# A nanobody meets a DUF6980 domain

Our target is a DUF6980 domain-containing protein from Actinomycetes. The site we are looking at spans strands, loops and helices, mixing hydrophobic side chains with charged ones.

Here is the target: MSDQCCESMAFHLTWHCDLHEDPFDCPGALVEFIPKFQEYGLIVHDGGTSVIGIAFCPWCGSRLPDSQRDRWFEELDRRGIEPGGDDVPAEFEDDRWLQA

And here is our starting nanobody: QVQLQESGGGLVQPGGSLRLSCAASGFTLIYYDNRWYRQAPGEEREFVAFISSGPGPTNYADSVKGRFTISRDNGKNTLYLQMNSLKPEDTAVYFCVAIDRYANASWGQGTQVTVSS

A model generates every structure and judges every change in binding, so nothing here is measured. Numbering runs sequentially along each chain, with no antibody scheme. Mutations are always in the binder, and each round is compared with the baseline, the best design up to that point.

## CDR1, CDR2 and the base of CDR3

Round 1 combines F27S, S52R and P55Y. Phe27 grazes the target's Asp46 and Gly48, while Ser52 and Pro55 have no stable partners. Introducing the three sharply lowers predicted affinity. The model cannot place the binder reliably, and the sparse original contacts don't explain why.

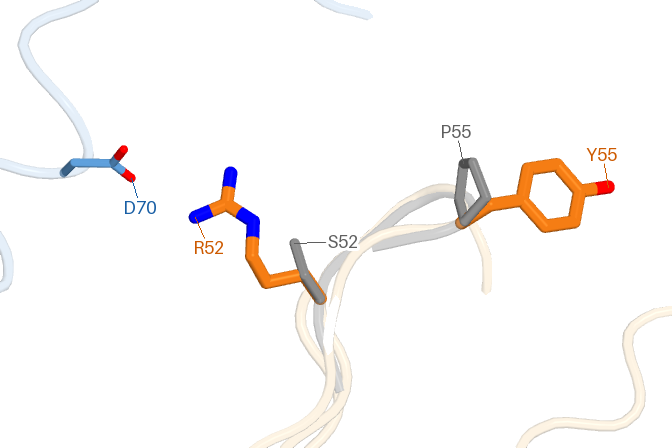
S52R and P55Y near target Asp70, with the variant laid onto the earlier pose; old side chains are gray, new ones orange and target residues blue. These views use one predicted model apiece and draw its polar contacts as dashes; the description keeps to bonds found in a majority of the models.

Round 2 tries G26Q, S52R and I99Y. Gly26 makes a backbone hydrogen bond with the target's Gly48, Ser52 has no partner, and Ile99 brushes the target's Arg69 and Phe73. The model reports improved binding, and all three mutations enter the baseline. Gln26 only skims the target, but Arg52 forms a salt bridge with its Asp70, despite the like charge of Arg69 nearby. Tyr99 rests against target Phe73 and Pro83 and hydrogen-bonds to the Pro83 backbone. The binder's Arg35 and Arg45 also gain salt bridges, to Asp77 and Glu82 respectively. Charge pairing and aromatic packing probably both help, though we cannot divide the credit.

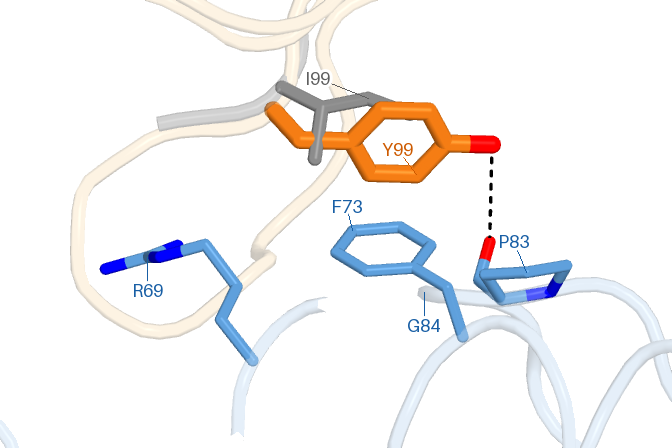
I99Y beside target Arg69, Phe73, Pro83 and Gly84.

## The charged contacts and their neighbors

Round 3 brings R35K, R52E and R101G. Arg35 and Arg52 pair with the target's Asp77 and Asp70. Arg101 bridges to its Asp22 and Glu32 while lying against Phe24, Ile34 and Val51. In this binder, the combination greatly reduces predicted binding. Lys35 finds no lasting partner, Glu52 puts a negative charge beside Asp70, and Gly101 keeps only backbone bonds. Losing salt bridges at all three positions is the likely cost.

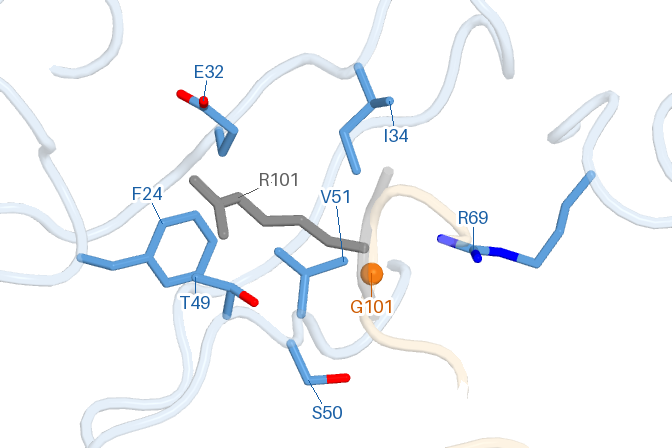
R101G among target Phe24, Glu32, Ile34 and Val51.

Round 4 makes Y31Q, R101Q and Y102Q. Tyr31 covers the target's Val44 and Ile52, Arg101 holds its two acids, and Tyr102 bonds to its Glu32 and leans on Ile34. Relative to the baseline, computed binding deteriorates badly. Gln31 hardly reaches the target, Gln101 bonds to Glu39 instead, and Gln102 shifts to Thr49. Neutral amides seem poor substitutes for this mix of rings and charge.

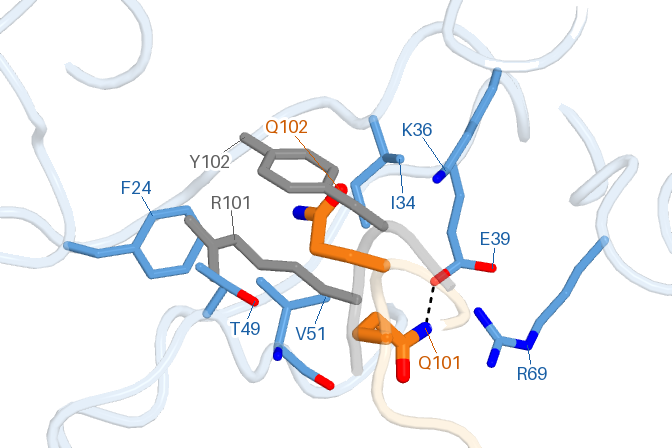
R101Q and Y102Q near target Phe24, Ile34, Glu39 and Thr49.

Round 5 tests Y31R, R35Y and Y102I. The old residues contact the target at Val44 and Ile52, at Asp77, and at Glu32 and Ile34, respectively. These mutations leave the binder less sticky in the model. Arg31 keeps only Ile52, Tyr35 trades the salt bridge for packing against Phe73, and Ile102 retains just a backbone bond to Lys36. The new packing apparently cannot repay the losses.

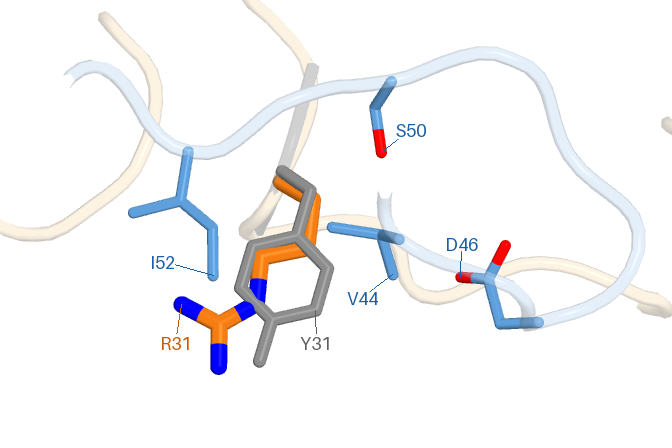
Y31R beside target Val44, Asp46, Ser50 and Ile52.

Round 6 groups Q26S, Y31L and D100H. Gln26 skims the target's Asp46 loop, Tyr31 covers its hydrophobic patch, and Asp100 hydrogen-bonds to its Thr49 and, through the backbone, Arg69. Introducing these lowers predicted affinity steeply. No dependable complex emerges, so we cannot say which mutation is responsible.

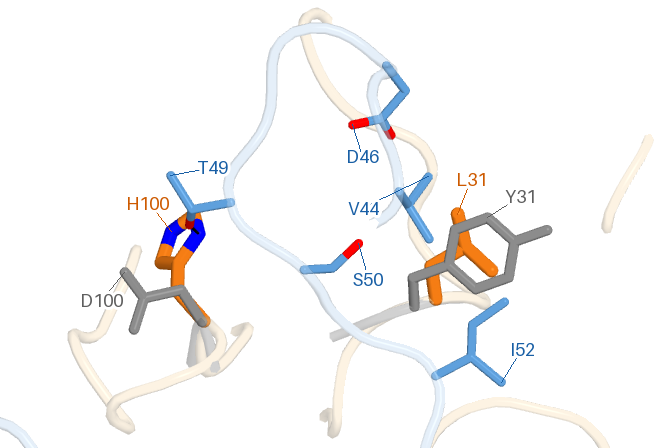
Y31L and D100H near target Val44, Thr49 and Ile52.

## Along CDR3

Round 7 is R101P alone, replacing the arginine that reaches the target's Asp22 and Glu32. The model returns impaired binding. Pro101 still lies against target Thr49, Ser50 and Val51, but the salt bridges and the hydrogen bonds to Thr49 disappear. Proline has neither a charge nor a backbone NH to donate, which plausibly explains the drop.

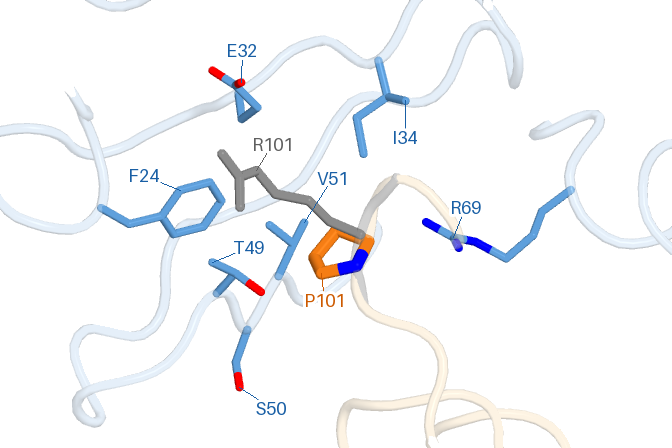
R101P among target Glu32, Thr49, Ser50 and Val51.

Round 8 is Y99L. Tyr99 sits against the target's Phe73 and Pro83 and bonds to the latter's backbone. In this binder, the mutation severely reduces predicted binding, leaving no trustworthy pose. Leucine lacks both ring and hydroxyl, but so does the starting isoleucine, which does dock. Side-chain shape may matter too.

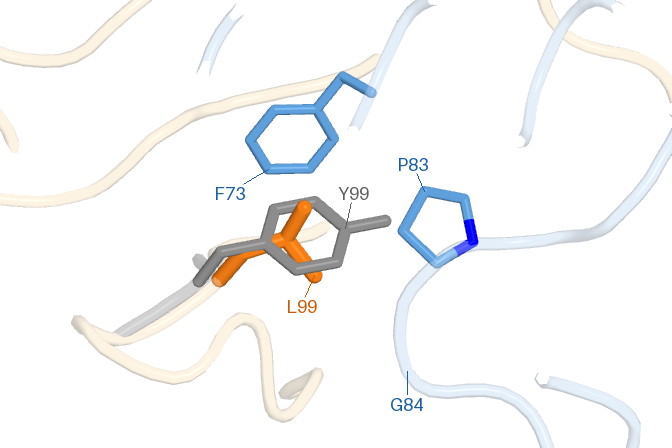
Y99L beside target Phe73, Pro83 and Gly84.

## Where CDR1 and CDR3 meet the target

Round 9 combines Y31F, D33N and D100F. Tyr31 covers the target's Val44 and Ile52, Asp33 forms a salt bridge with its Arg69, and Asp100 bonds to Thr49 and Arg69. Against the baseline, predicted binding deteriorates drastically. The model finds no convincing arrangement; removing two acids near a target arginine is one possible reason.

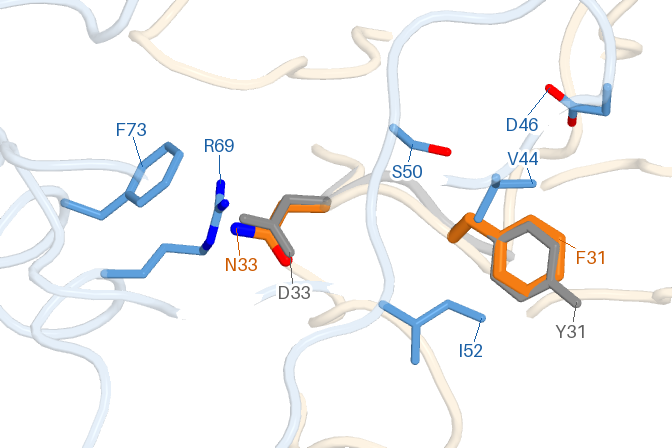
Y31F and D33N near target Val44, Ile52 and Arg69, with the variant laid onto the earlier pose.

Round 10 joins Y31F with Y32R and R35I. Tyr31 has its hydrophobic contacts, Tyr32 bonds to the target's Thr49 and rests on Ser50, and Arg35 pairs with its Asp77. The modelled binder becomes far less sticky. Phe31 preserves its packing, but Arg32 makes only a hydrogen bond to Ser50 and Ile35 loses touch. Suspicion falls on those last two.

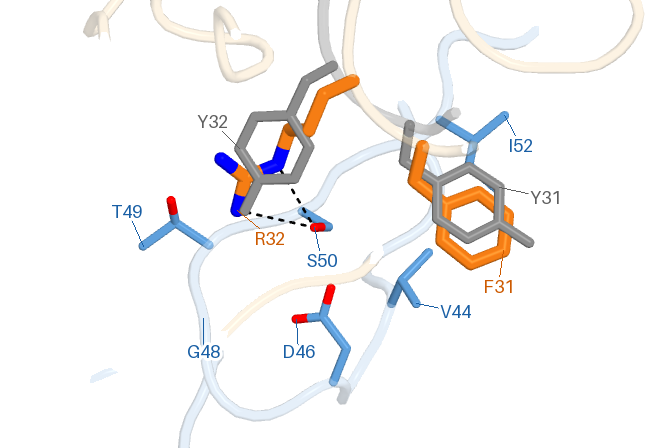
Y31F and Y32R near target Val44, Thr49, Ser50 and Ile52.

Round 11 takes Y31F by itself, removing the hydroxyl from the ring on the target's Val44 and Ile52. Introducing it keeps predicted affinity about the same, and the baseline retains tyrosine. Phe31 covers the same pair, so the hydroxyl looks dispensable. That points to the accompanying mutations in rounds 9 and 10.

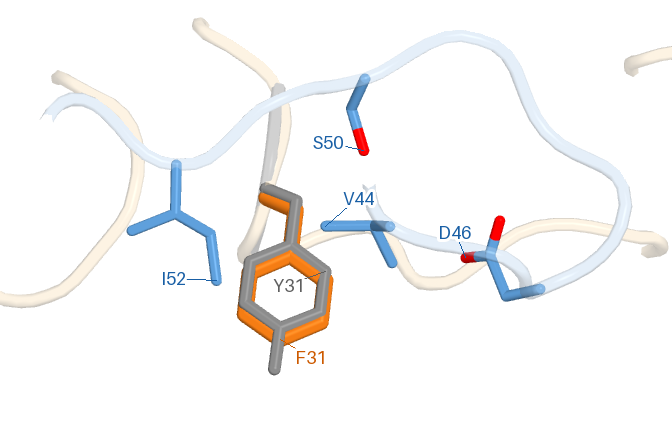
Y31F against target Val44 and Ile52.

Round 12 is Y102R. Tyr102 bonds to the target's Glu32, leans on Ile34 and makes a backbone bond with Lys36. The model shows essentially unaltered binding, so tyrosine stays. Arg102 keeps the Lys36 bond and forms a salt bridge with Glu32, which may offset the lost Ile34 packing.

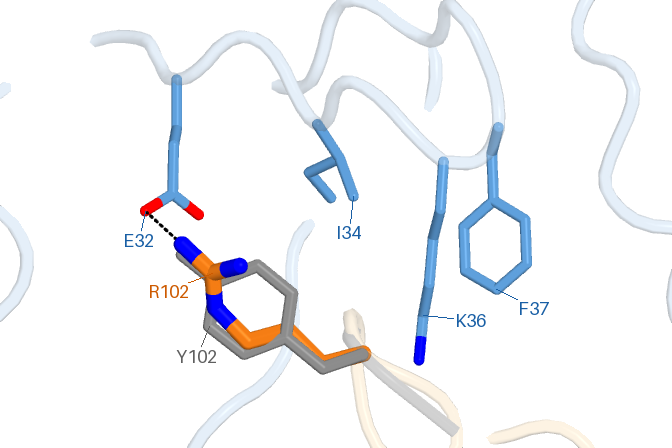
Y102R near target Glu32, Ile34, Lys36 and Phe37.

Round 13 is F27S alone, changing a ring that just grazes the target's Asp46 and Gly48. In this binder, it boosts predicted binding and joins the baseline. Ser27 hydrogen-bonds to Asp46, and a small donor probably suits that carboxylate better than a hydrophobic ring does. Notice that this mutation is also part of round 1: a group's result need not describe each member.

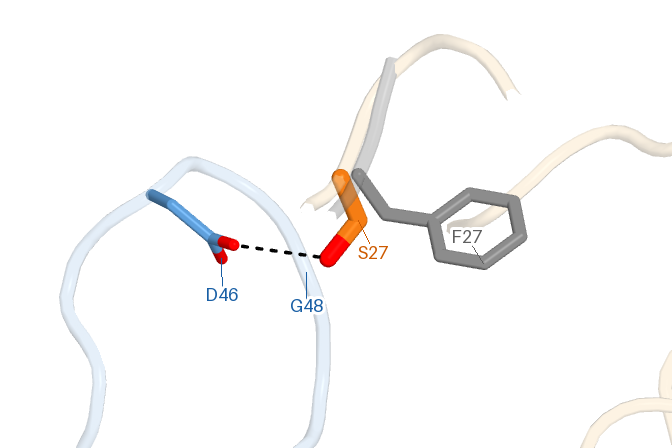
F27S beside target Asp46 and Gly48.

Round 14 tries Q26R, D100T and R101L. Gln26 lightly touches the target's Asp46 loop, Asp100 bonds to its Thr49, and Arg101 bridges to its Asp22 and Glu32. Relative to the new baseline, computed binding falls a long way. There is no reliable pose to inspect, though round 7 makes the loss of Arg101 a reasonable suspect.

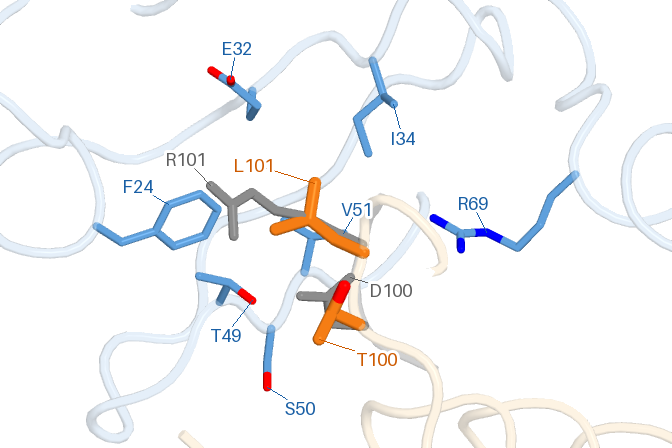
R101L and D100T near target Glu32, Ile34, Thr49 and Arg69.

## The edges of the interface

Round 15 makes D100L, Y102Q and A105R. Asp100 engages the target's Thr49 and Arg69, Tyr102 its Glu32 and Ile34, and Ala105 just reaches its Gly84. The set renders the binder much less sticky in the model, which cannot settle on a complex. Lost polar contacts or added bulk could be responsible.

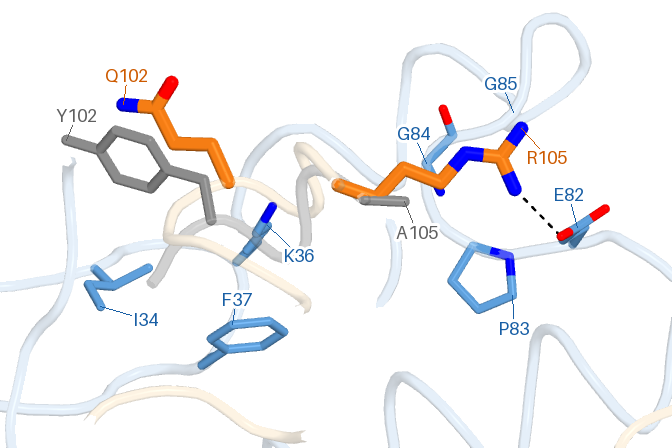
Y102Q and A105R near target Ile34, Lys36, Pro83 and Gly84.

Round 16 brings S27A, T28D and R101F. Ser27 and Thr28 both hydrogen-bond to the target's Asp46, and Arg101 holds its salt bridges. Introducing the three lowers predicted affinity greatly. Ala27 loses contact, and Asp28 confronts Asp46 with a like charge. Phe101 packs broadly, including against target Ile34, Tyr40 and Val51, but cannot pair with acids. Mismatched polarity probably outweighs that packing.

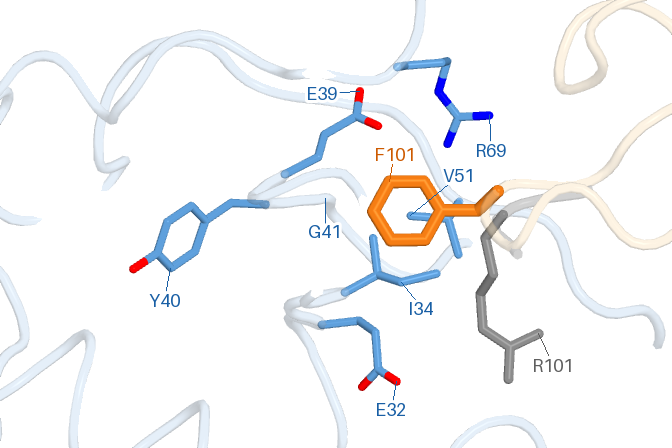
R101F among target Glu32, Ile34, Tyr40 and Val51.

Round 17 combines I30R, P55Y and A105P. Ile30 and Pro55 have no steady partners, and Ala105 brushes the target's Gly84. The model reports improved binding, and the baseline takes all three. Arg30 and Tyr55 still make no lasting contact, while Pro105 settles against Gly84. The binder's Asp33 also engages target Arg69 and Phe73. Proline may steady the loop, but no variant isolates its contribution.

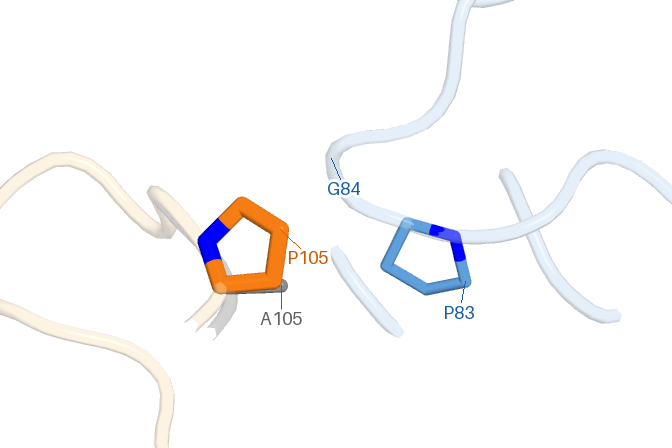
A105P beside target Pro83 and Gly84.

Round 18 is P105L, replacing the ring that rests on the target's Gly84. In this binder, it drastically reduces predicted binding, and no credible pose remains. Since alanine and proline both dock, while the leucine and arginine variants do not, space here may be tight.

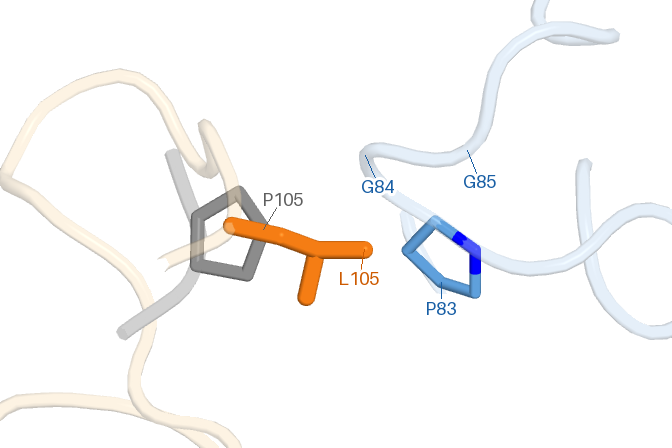
P105L near target Pro83, Gly84 and Gly85.

## The interface as a whole

The best design comes from round 17 and carries G26Q, F27S, I30R, S52R, P55Y, I99Y and A105P. Its modelled interface is confident, and its predicted binding is far better than at the start.

Here is its sequence: QVQLQESGGGLVQPGGSLRLSCAASQSTLRYYDNRWYRQAPGEEREFVAFIRSGYGPTNYADSVKGRFTISRDNGKNTLYLQMNSLKPEDTAVYFCVAYDRYANPSWGQGTQVTVSS

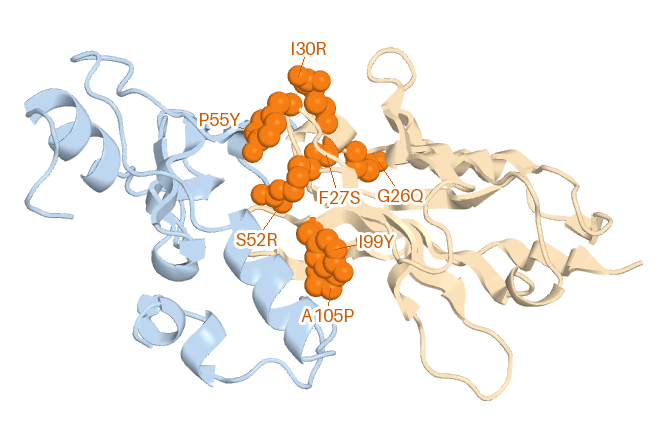
The whole final complex, with the target pale blue, the binder pale orange and side chains that differ from the start as orange spheres.

So what does this target want? The predictions favor positive charge facing its acids: binder Arg101 at Asp22 and Glu32, Arg35 at Asp77, Arg52 at Asp70 and Arg45 at Glu82. Of these, only Arg101 is tested alone. They also favor small hydroxyl side chains at binder positions 27 and 28, facing the target's Asp46.

For packing, they favor tyrosine at 99 against the target's Phe73 and Pro83, either tyrosine or phenylalanine at 31 over its Val44 and Ile52, and a compact residue at 105. Position 102 accepts tyrosine or arginine, both able to engage target Glu32. The binder's Tyr32, Asp33 and Asp100 look worth keeping, although they are only ever changed in groups.

The predictions argue against leucine at 99 or 105 and against giving up Arg101. More tentatively, they warn against acids at 28 or 52, where the target already presents a negative charge.